# Substitutions in a minibinder against NADPH-dependent 7-cyano-7-deazaguanine reductase

The target is NADPH-dependent 7-cyano-7-deazaguanine reductase: MEKKKSPYDELQEDIRKIKLPEIEVWENKYQDRDYIVVLDVPEFTCICPKTGLPDFGVIRVEYSPDKVCIELKSFKLYIVAFRDVGIFHEHLVNRIMDDIVKAAKPKWIRVEGVINPRGGIQTTVVAEYKSGSKKK

The starting binder, and first template: DEERERRKRRILRELFDQAESTFDALQRYKELERRGEGDRMTRLLIQNLERSLRELDRMMAEAAAQ

All structures and all effects on binding described here are computed, not measured.

Trial 1. The prediction for S21→H with N48→H is that binding falls sharply. In the binder's first helix, S21 hydrogen-bonds to the backbone of target G119 and G120, whereas H21 only rests against them. In the second helix, H48 keeps the asparagine's hydrogen bonds to target N116 and the backbone of P42 and G57, and adds another to E43. The rings may be too bulky so close to the target's backbone, but neither can be blamed alone. The template stays.

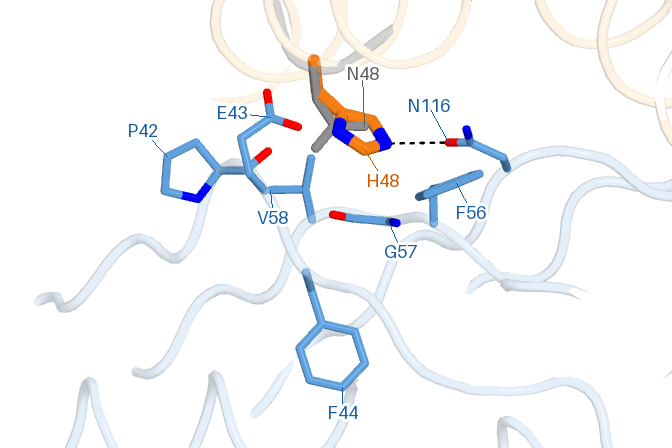
N48→H near target P42, G57 and N116, with the old binder laid onto the new pose (old side chain gray, new orange, target blue). In every panel, a dashed line is a polar contact in that particular model; some don't hold up in repeat predictions, and the text doesn't count them.

Trial 2. For A25→L, the model reports impaired binding. The leucine, in the first helix, keeps the alanine's contact with target P117 and reaches Q122, but binder S21 loses its hydrogen bond to target G119. A larger side chain may nudge the helix away from this loop, and A25 stays.

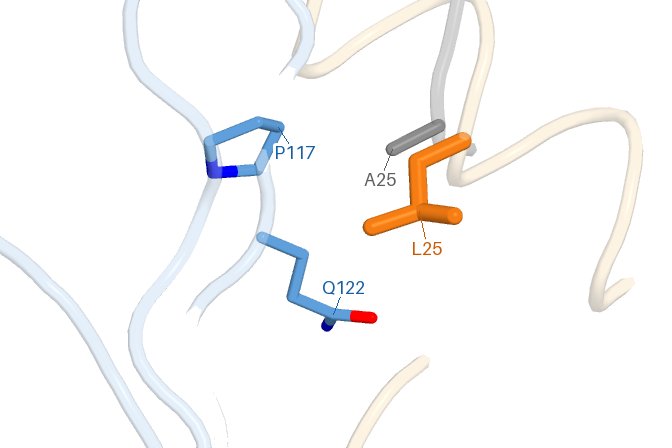
A25→L beside target P117 and Q122.

Trial 3. With L45→M and L49→N in place, the binder is predicted to roughly match the template. In the second helix, M45 covers target V58 and V114 as leucine does, while N49 replaces packing against target N116 with a hydrogen bond. The pair seems tolerated but is not kept.

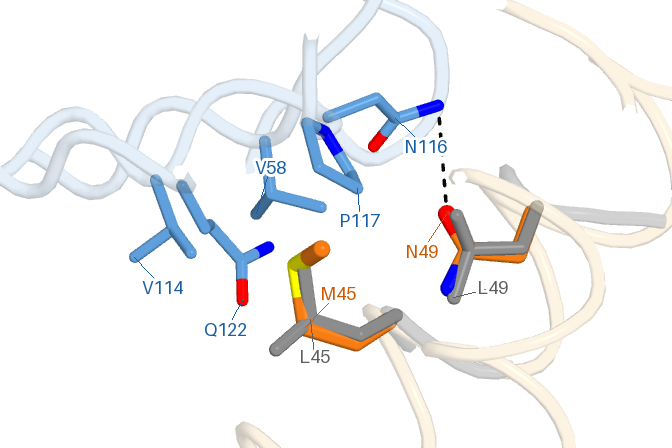
L45→M and L49→N with target V58, V114 and N116.

Trial 4. Judged against the template, the E55→V variant's computed hold on the target is neither firmer nor looser. Either side chain lies against target F56 from the second helix, which suggests that the charge matters little here. E55 remains.

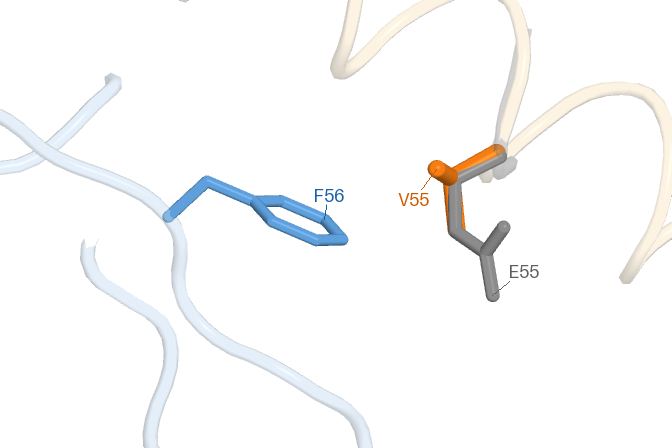
E55→V next to target F56.

Trial 5. The call for R51→K is that predicted binding goes up. This second-helix lysine preserves the arginine's packing and salt bridge with target E43, but gives up a hydrogen bond to the backbone of P42. The contacts do not explain the gain. The K51 variant becomes the template.

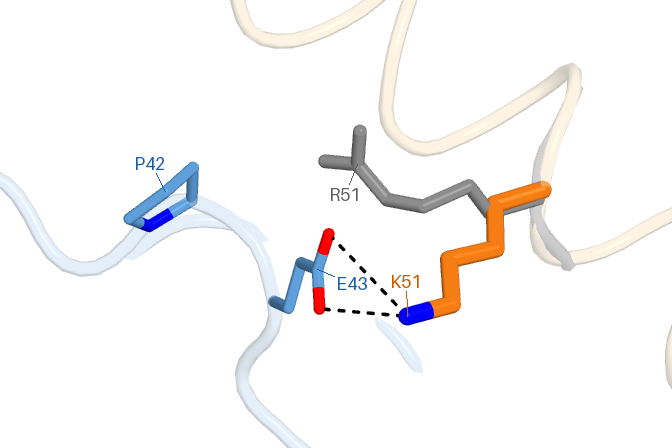
R51→K with target P42 and E43.

Trial 6. Modelling Q18→E, A25→W, R40→K and L44→R together gives severely impaired binding. In the template, Q18 hydrogen-bonds to target R118 and the P54 backbone, A25 touches target P117, R40 pairs with target D40, and L44 lies on target D40 and V58. The variant cannot be placed reliably, so its contacts are unknown. Bulk at position 25 or a charge beside hydrophobic V58 could be responsible, but neither is isolated. All four are dropped.

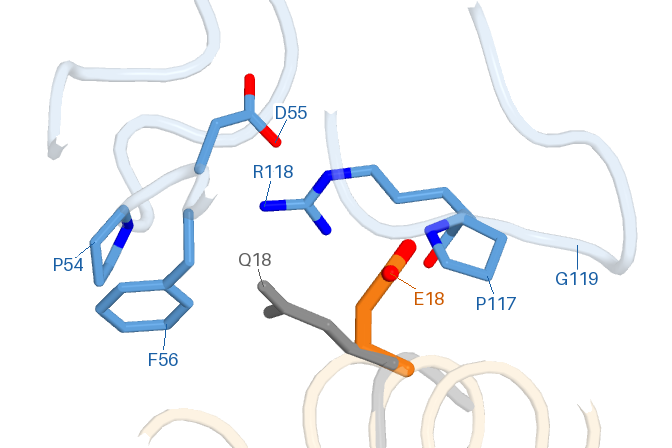
Q18→E near target P54 and R118, with the variant laid onto the earlier design's pose.

Trial 7. Carrying S21→D and K51→F, the binder is expected to perform about as well as the template. D21 retains the serine's hydrogen bonds to the backbone of target G119 and G120. F51 forfeits the salt bridge but lies against target E43 and F56, so aromatic packing may make up for the lost charge pair. The template is unchanged.

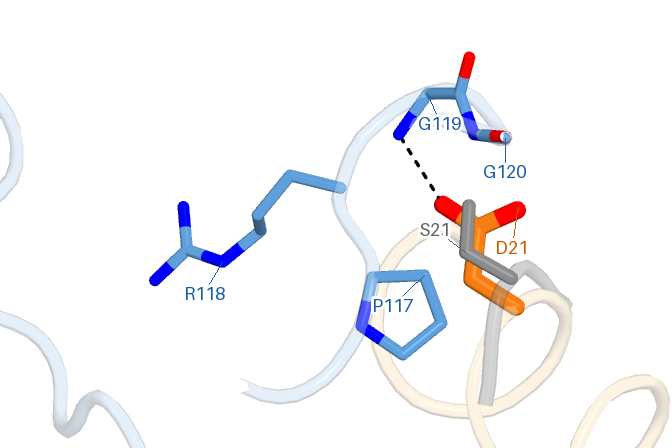
S21→D at the target loop from P117 to G120.

Trial 8. Relative to the template, S21→D alone leaves the modelled hold about the same. Aspartate, short and polar like serine, again bonds to the backbone of target G119 and G120. This implies that K51→F is also close to neutral in trial 7. The template keeps S21.

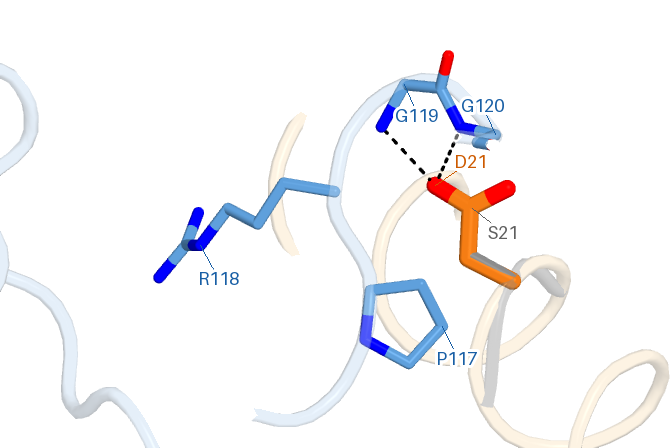
S21→D with target P117, R118, G119 and G120.

Trial 9. For N48→S, the prediction is a steep drop in binding. N48 reaches the backbone of target P42 and G57, packs against G57 and V58, and hydrogen-bonds to N116. Here the shorter serine keeps only the bond to N116, and losing the backbone anchorage is the likely cost. The substitution is set aside.

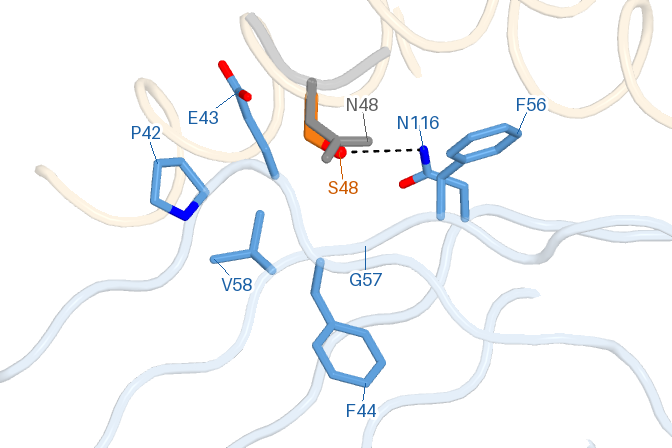
N48→S among target P42, G57, V58 and N116.

Trial 10. The model's output for F16→A, K51→F, A61→R and A63→V is weaker binding. F51 again meets target E43 and F56, while binder positions 16, 61 and 63 make no lasting target contact before or after. Binder Q18 and S21 lose their contacts with target R118. Since F51 seems harmless in trial 7, an indirect effect of the other substitutions is plausible. None is adopted.

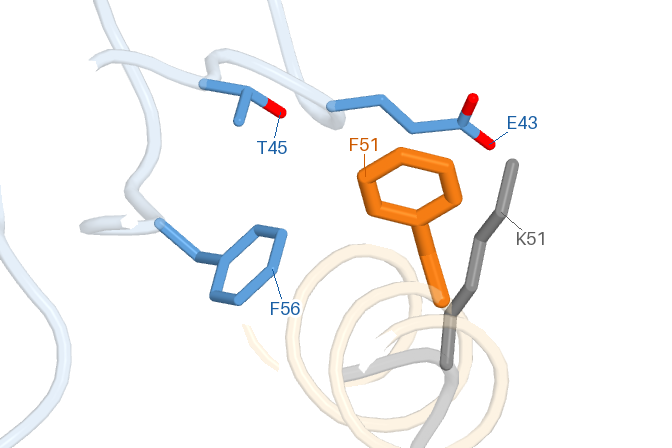
K51→F with target E43, T45 and F56.

Trial 11. With L49→P in place, the binder is predicted to fall far short of the template. Leucine leans on target N116, which proline only grazes. Because asparagine is tolerated here in trial 3, the likelier cause is that proline, lacking a backbone NH, disturbs the second helix. L49 stays.

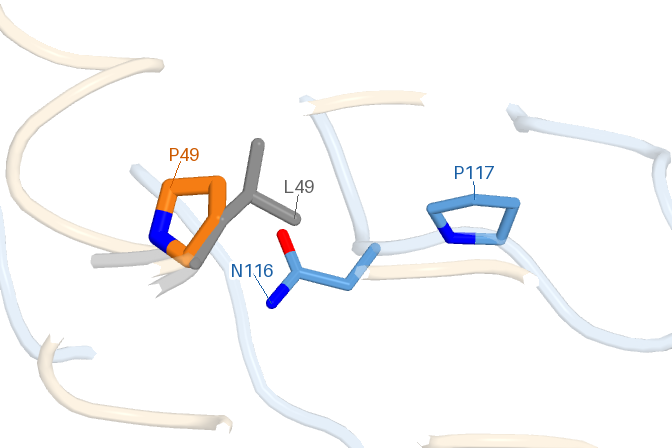
L49→P near target N116 and P117.

Trial 12. Compared with the template, the N48→V variant has a much looser predicted hold. No dependable bound structure emerges. Valine's side chain cannot make the asparagine's hydrogen bonds to target P42, G57 and N116, which probably accounts for the loss. The template stands.

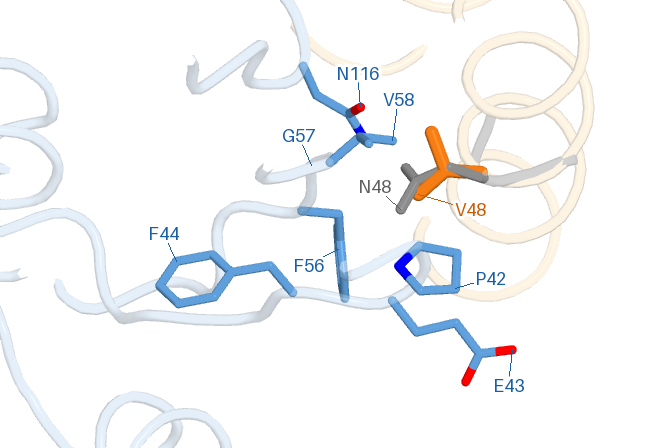
N48→V with target P42, G57 and N116.

Trial 13. The computed call for N48→S with A63→V is that binding is far down. S48 bonds to target N116 and the G57 backbone but lacks the asparagine's link to P42 and its packing. V63, near the end of the second helix, has no stable target contact and evidently offers no rescue. The pair is not kept.

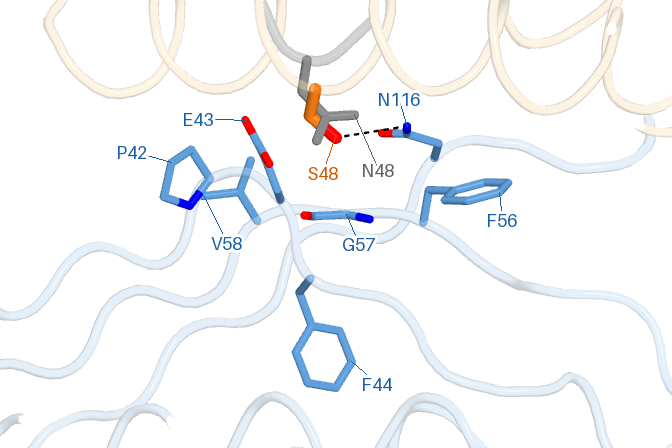
N48→S beside target P42, F56, G57 and N116.

Trial 14. For N48→L, the model returns greatly impaired binding. Again the binder finds no convincing placement. Leucine is close to asparagine in size but nonpolar, which points to hydrogen bonding as what this part of the target needs. The template is retained.

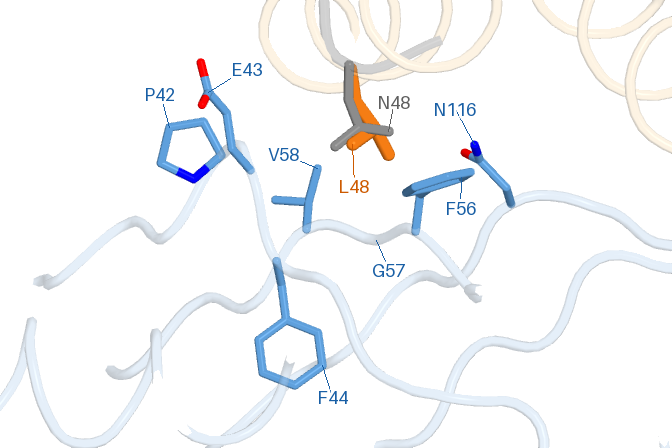
N48→L amid target P42, G57, V58 and N116.

Trial 15. With T22→N and L45→V, the binder is predicted to outbind the template. In the first helix, T22 scarcely reaches target P117, whereas N22 hydrogen-bonds to its backbone and to N116. The smaller V45 still covers target V58 and V114, and binder M41 now reaches V114 too. The new polar bonds are a plausible cause, though the substitutions are not tested separately. Both enter the template.

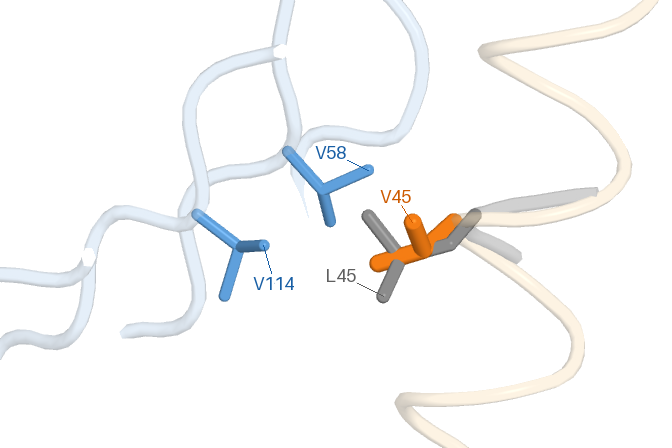
L45→V against target V58 and V114.

Trial 16. Judged against this new template, the variant with S21→D, N48→S, K51→F and A63→V has a firmer predicted hold. D21 keeps the bonds to target G119 and G120, F51 trades the salt bridge for packing on target F56 while still touching E43, and V63 makes no persistent contact. Unlike in trials 9 and 13, S48 bonds to the backbones of target P42 and G57 as well as to N116. Binder L44 and Q47 gain contact with target P42, and Q47 bonds to E43, although binder V45 leaves target V58. The changed surroundings may seat the helix so that serine can do the asparagine's job, but no single substitution can take the credit. All four are kept.

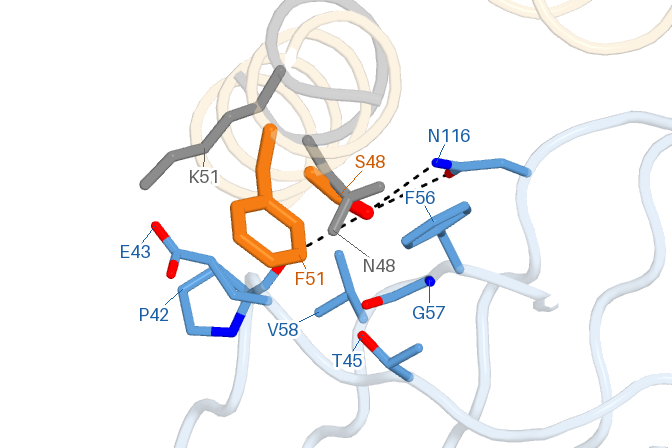
N48→S and K51→F with target P42, E43, F56, G57 and N116.

The design from trial 16 is the best overall, with predicted binding far above that of the start: DEERERRKRRILRELFDQAEDNFDALQRYKELERRGEGDRMTRLVIQSLEFSLRELDRMMAEVAAQ

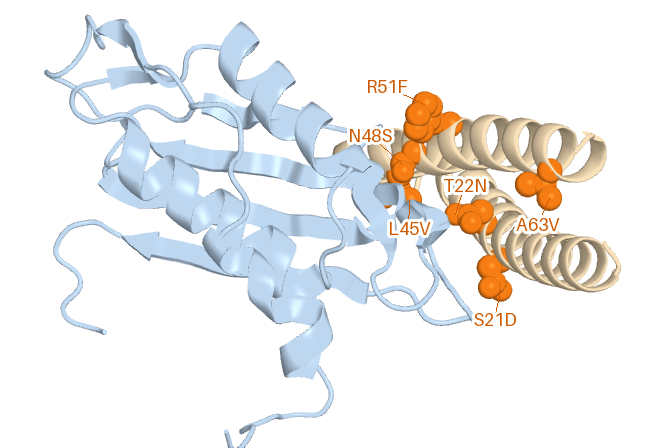
The whole final complex, with the target pale blue, the binder pale orange and side chains that differ from the start as orange spheres.

The predictions favor a binder that meets the target's exposed backbone with compact polar side chains. Binder position 48 should hydrogen-bond to target P42, G57 and N116. Asparagine does so from the start, while serine manages it only in the final combination. Along the target's N116 to G120 loop, the favored binder residues are serine or aspartate at 21, a small alanine at 25, and asparagine at 22, tested together with valine at 45.

Around these bonds, the best models place hydrophobic binder residues 41, 44 and 45 over target V58 and V114. Lysine at binder position 51 pairs with target E43, or phenylalanine there joins binder L56 on target F56. The predictions argue against nonpolar side chains at 48, extra bulk at 25, histidines together at 21 and 48, and proline within the second helix. They also favor retesting a substitution once its surroundings change.